# Designing a minibinder for an HD domain-containing protein

The target is an HD domain-containing protein from Bacteroidota: MNDLILERAITEVLQPETELEKKLMEDPEFRKGLMWGKPRRGHPEGEVYKHIREVLDNIDQLNTSEEQRQQLRLIAFVHDTFKHIEDRSHPRNWNLHHSKIARRFMENWTDDEVVLDIIEMHDDVYHIWRFFHLYHNVEKGERRKARFLERIGDNLQLYALFFRCDTLTGDKDQRPLKWFEETML

The starting binder is: MKQYDFSKLDVNNEQDFTILAEAYIRYQGGGPSDKSLAEVTPEEKEQLKEVKAEAVDMQNRDDQ

Every structure and outcome here comes from computation, and no affinity has been measured.

## D57K

The binder's Asp57, in its second helix, lies against the target's His90, Pro91 and Arg92, hydrogen-bonding to His90 and the Arg92 backbone. What happens if its charge is reversed?

Predicted affinity decreases sharply, and the variant cannot be placed reliably on the target. Lysine probably gives up those bonds and brings positive charge close to Arg92.

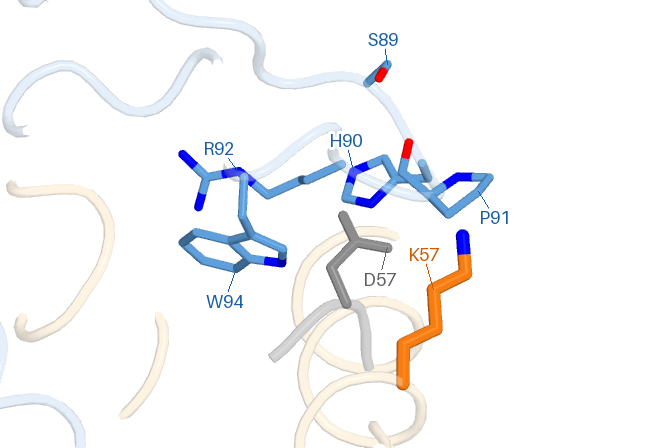
D57K beside target His90, Pro91 and Arg92, with the old side chain gray, the new one orange and target residues blue. Here and below, any dashes link polar atoms that lie close in one sampled model; the discussion ignores those that don't recur across predictions.

## D57M and R61W

Binder Arg61 touches the target's Trp94, near the positive Lys100 and Arg144. How does tryptophan fare here, with methionine replacing the hydrogen-bonding Asp57?

The pair is predicted to destabilize the complex greatly, leaving no trustworthy geometry. Losing Asp57 may again matter, but the two effects cannot be separated.

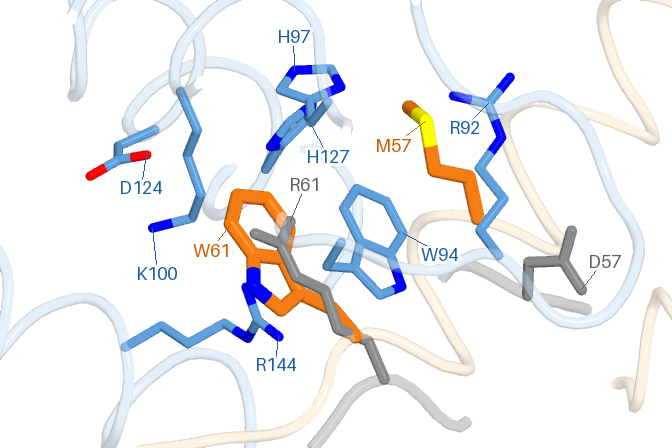
D57M and R61W near target Arg92, Trp94 and Arg144.

## A55L

Binder Ala55 rests on target Tyr135. What does a larger leucine do?

Predicted affinity is essentially unchanged. A backbone hydrogen bond to Tyr135 takes the place of the packing, perhaps an even trade.

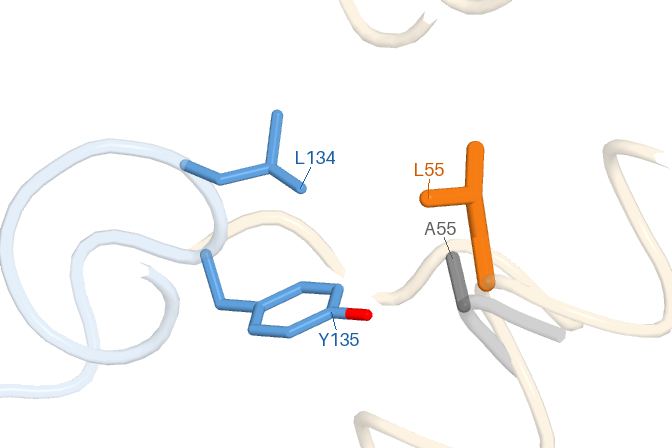
A55L beside target Leu134 and Tyr135.

## A55V and R61Y

What if Ala55, against target Tyr135, becomes valine while Arg61, against target Trp94, becomes tyrosine?

This variant is predicted to impair binding. Its placement is too uncertain for contacts to explain why.

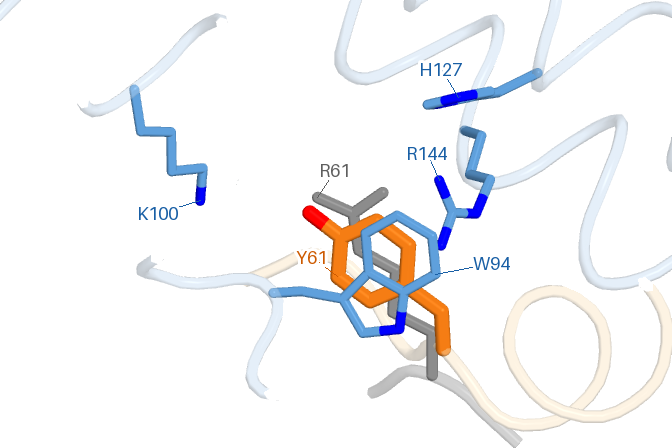
R61Y near target Trp94, His127 and Arg144.

## E22D

Glu22, in the binder's first helix, forms a salt bridge with target Arg175. Does the acid's length matter?

Predicted affinity holds steady. Aspartate keeps the bridge, so either length appears to reach.

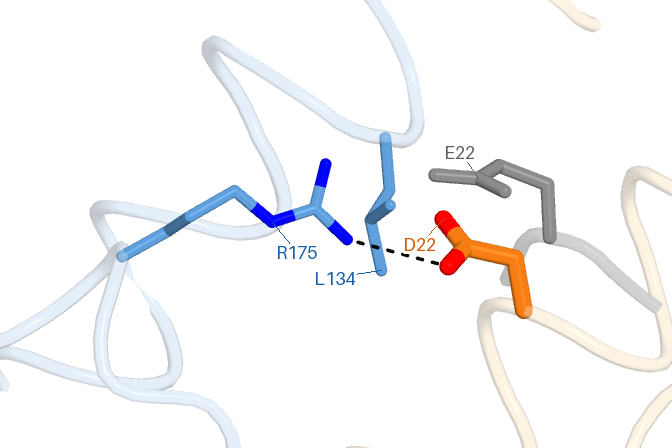
E22D beside target Leu134 and Arg175.

## E54Q

Binder Glu54 forms salt bridges with target Arg92 and Arg130. What follows from removing its charge?

The complex is predicted to be about as stable. Glutamine only brushes these arginines, suggesting that the bridges contribute little overall.

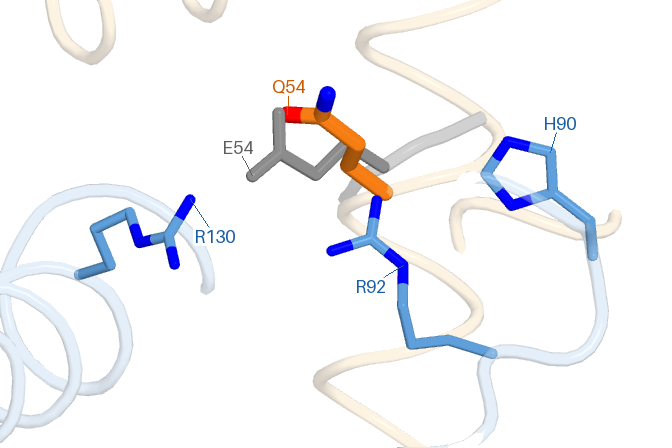
E54Q near target His90, Arg92 and Arg130.

## G29W

Gly29, in a binder loop, grazes the target's Gly42 and Asp171 through Asp173. How does a bulky tryptophan compare?

There is little change in predicted binding. Tryptophan skims the same residues, apparently finding no pocket. The starting sequence remains the best design so far.

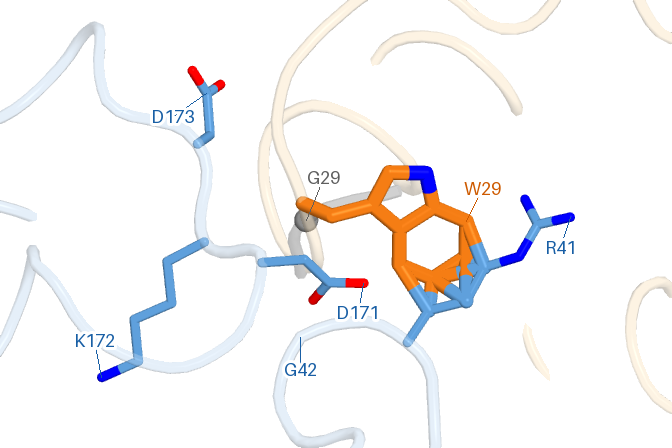
G29W near target Gly42, Asp171, Lys172 and Asp173.

## A23I and Y27F

Binder Ala23 touches target Leu134, while binder Tyr27 leans on target Arg130 and makes a backbone hydrogen bond to target Tyr126. What if both become more hydrophobic?

Predicted affinity increases, and both replacements are carried forward. Phe27 settles against Tyr126 and Leu134, while Ile23 hardly reaches Leu134. Nonpolar side chains may suit this patch, though neither replacement can take the credit alone.

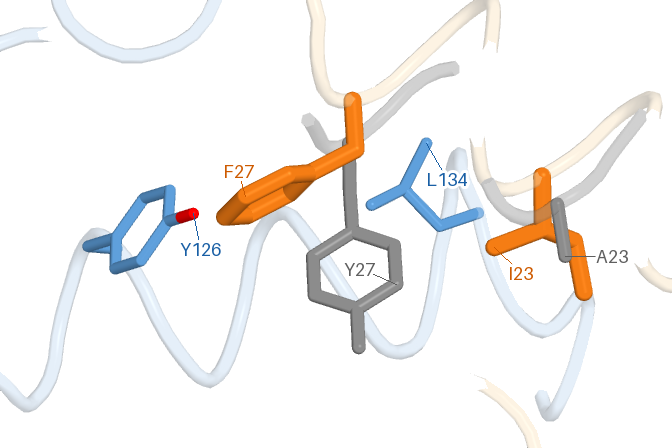
A23I and Y27F near target Tyr126 and Leu134, with the old binder overlaid on the new pose.

## R26S

Binder Arg26 touches the target's Leu134 and hydrogen-bonds to the His133 backbone. Its own backbone bonds to target Arg175, whose like charge sits close by. What does a small serine do here?

Predicted affinity stays about level with the best design so far. Serine touches Leu134 and hydrogen-bonds to Arg175, so relief from repulsion may offset the lost His133 bond.

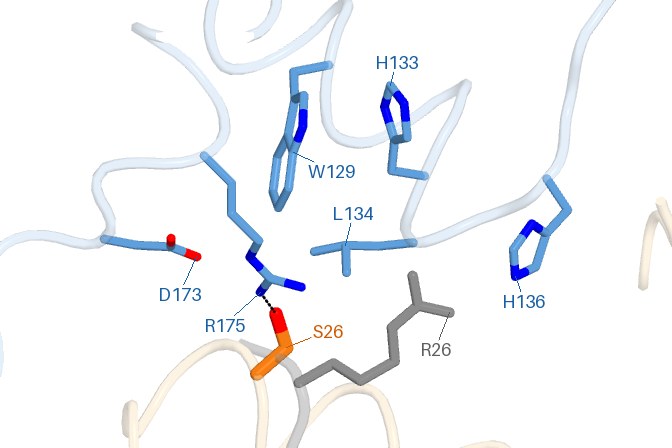
R26S near target His133, Leu134 and Arg175.

## M58G and D62L

Binder Met58 nestles among the target's Trp94, His127, Arg130, Phe131 and Tyr135, and the backbone of binder Asp62 bonds to target Arg144. How do glycine and leucine fare in their places?

Together they are predicted to destabilize the complex. Leu62 keeps the backbone bond, but Gly58 makes only faint contact. Lost packing and glycine's tendency to loosen helices are plausible causes, although M58G is not tested alone.

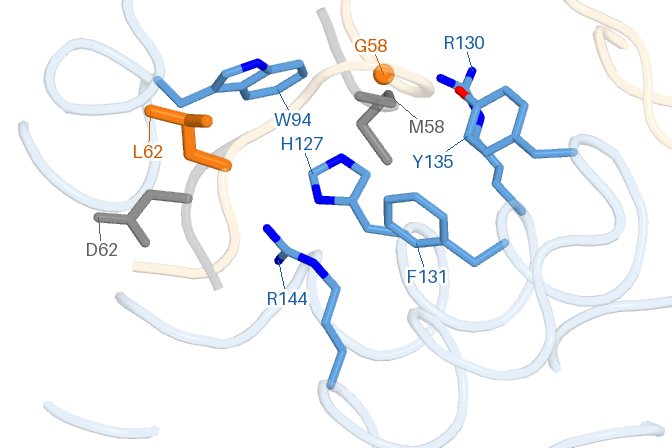
M58G and D62L near target Trp94, Phe131, Tyr135 and Arg144.

## R26I and R61K

Binder Arg26 lies by target Leu134 and Arg175. Binder Arg61 now touches the target's Trp94 and Arg144 and hydrogen-bonds to His127 and Lys140. What happens with isoleucine at 26 and lysine at 61?

Predicted affinity decreases. Ile26 meets target Trp129, Arg130 and Leu134, and Lys61 keeps arginine's partners, so these local contacts do not explain the decline.

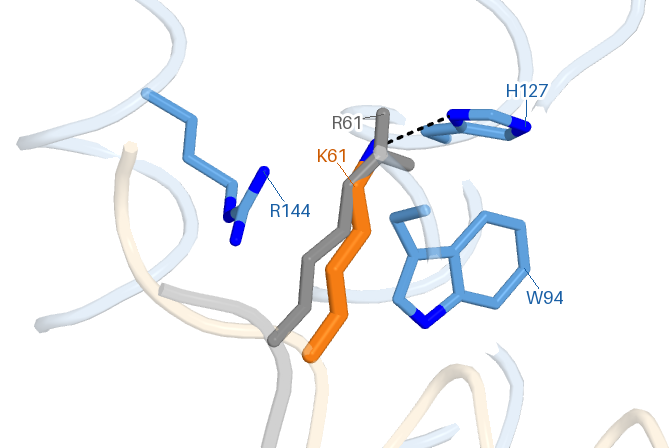
R61K beside target Trp94, His127 and Arg144.

## R26I

And if only Arg26 changes, giving up its bond to target His133 and its charge near Arg175?

This replacement is predicted to improve binding greatly, and it is kept. Ile26 again lies against target Trp129, Arg130 and Leu134, and binder Glu22 forms its bridge to Arg175. Serine also removes the charge, so isoleucine's advantage probably includes nonpolar packing. The previous variant differs only by R61K, which marks lysine as costly in this setting.

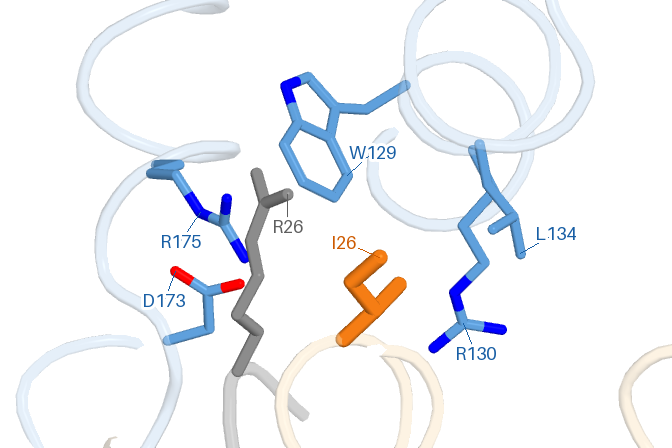
R26I near target Trp129, Arg130 and Leu134, with the old binder overlaid on the new pose.

## I23A

Binder Ile23 makes only glancing contact with target Leu134. What comes of returning it to alanine?

Predicted affinity decreases steeply, so isoleucine stays. Ala23 does rest on Leu134, but binder Tyr24 loses target Arg41 and binder Ile25 loses target Asp173. Isoleucine may help position the helix, a role its own contacts would not reveal.

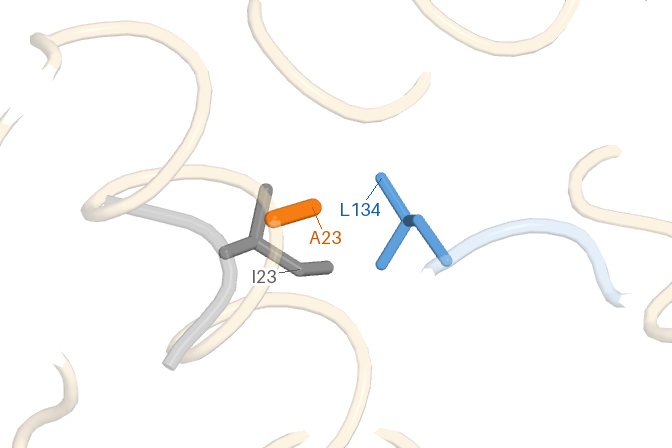
I23A beside target Leu134.

## D34L

Asp34, in a binder loop, has no lasting contact with the target. What is the effect of leucine?

It is predicted to stabilize the complex and joins the best design so far. Leu34 makes no lasting contact either, though binder Ile23 now meets target Leu134 and binder Gln28 meets target Arg41. The effect is presumably indirect, perhaps through the loop's shape.

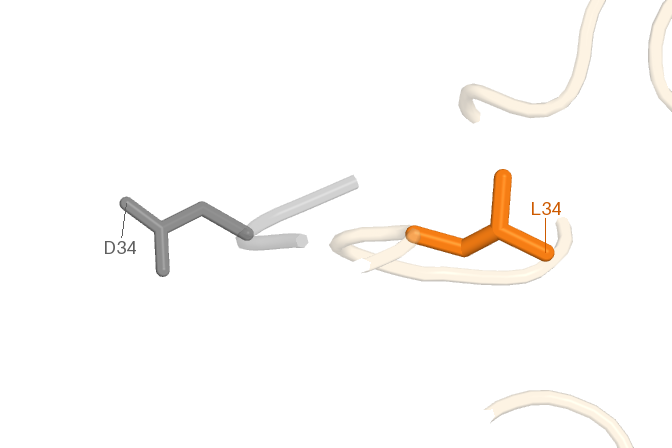
D34L with the old binder overlaid on the new pose and no target residue near enough to draw.

## I23V and I25K

Binder Ile23 and Ile25 rest on target Leu134 and Asp173, respectively. What if the first shrinks to valine and the second offers the acid a lysine?

The variant is predicted to impair binding severely. Val23 still touches Leu134, but Lys25 finds no steady partner, and the bridge from binder Glu22 to target Arg175 disappears. Either replacement could disturb how the first helix sits.

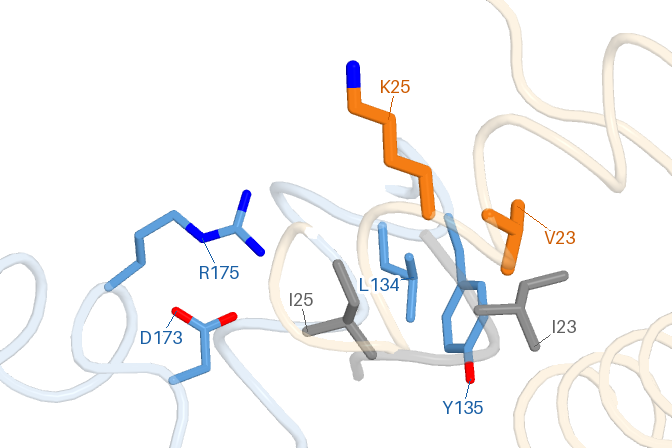
I23V and I25K near target Leu134, Asp173 and Arg175.

## G31R and R61A

Binder Gly31 bonds backbone to backbone with target Asp171, and binder Arg61 engages the target's Trp94, His127, Lys140 and Arg144. How does the complex respond to arginine at 31 and alanine at 61?

Predicted affinity decreases greatly, and the binder shifts. Arg31 merely brushes target Arg41, while Ala61 retains only Trp94. Lost contacts at either site could be responsible.

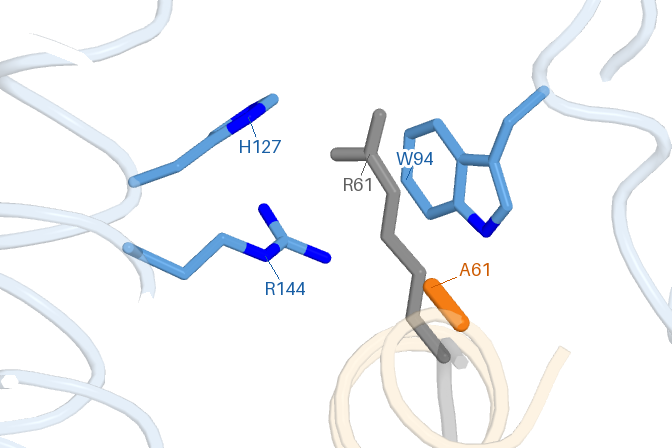
R61A near target Trp94, His127 and Arg144.

## A23I, R26I, Y27F and D34L together

The best design overall carries these four replacements and is predicted to bind far more strongly than the start: MKQYDFSKLDVNNEQDFTILAEIYIIFQGGGPSLKSLAEVTPEEKEQLKEVKAEAVDMQNRDDQ

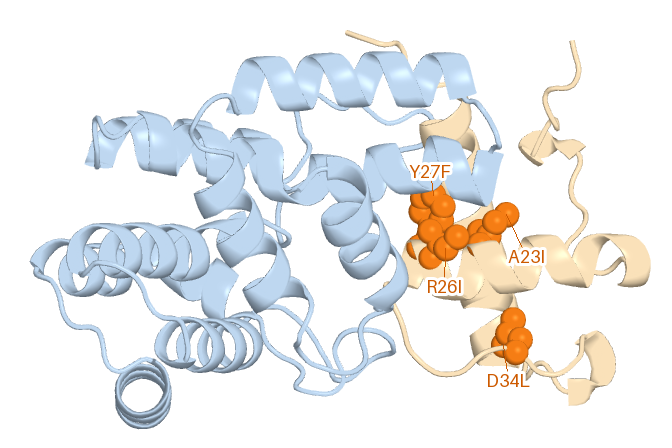
The final complex, with the target pale blue, the binder pale orange and side chains that differ from the start as orange spheres.

So what does this target want? The predictions favor a nonpolar face on the binder's first helix, with Ile23, Ile26 and Phe27 covering the target's Trp129, Arg130 and Leu134. They also favor leucine over aspartate at binder position 34, outside the direct interface.

Further along the binder, they support keeping Asp57 against the target's His90 to Arg92 loop, Met58 among its aromatic rings, and Arg61 by its Trp94 and His127, although the evidence for Met58 comes from a paired replacement.

They argue against alanine at binder position 23 and lysine at 57 or 61, and suggest caution about disturbing Ile25 or Gly31. Extra bulk at 29 or 55, a shorter acid at 22 and a neutral amide at 54 bring no predicted gain.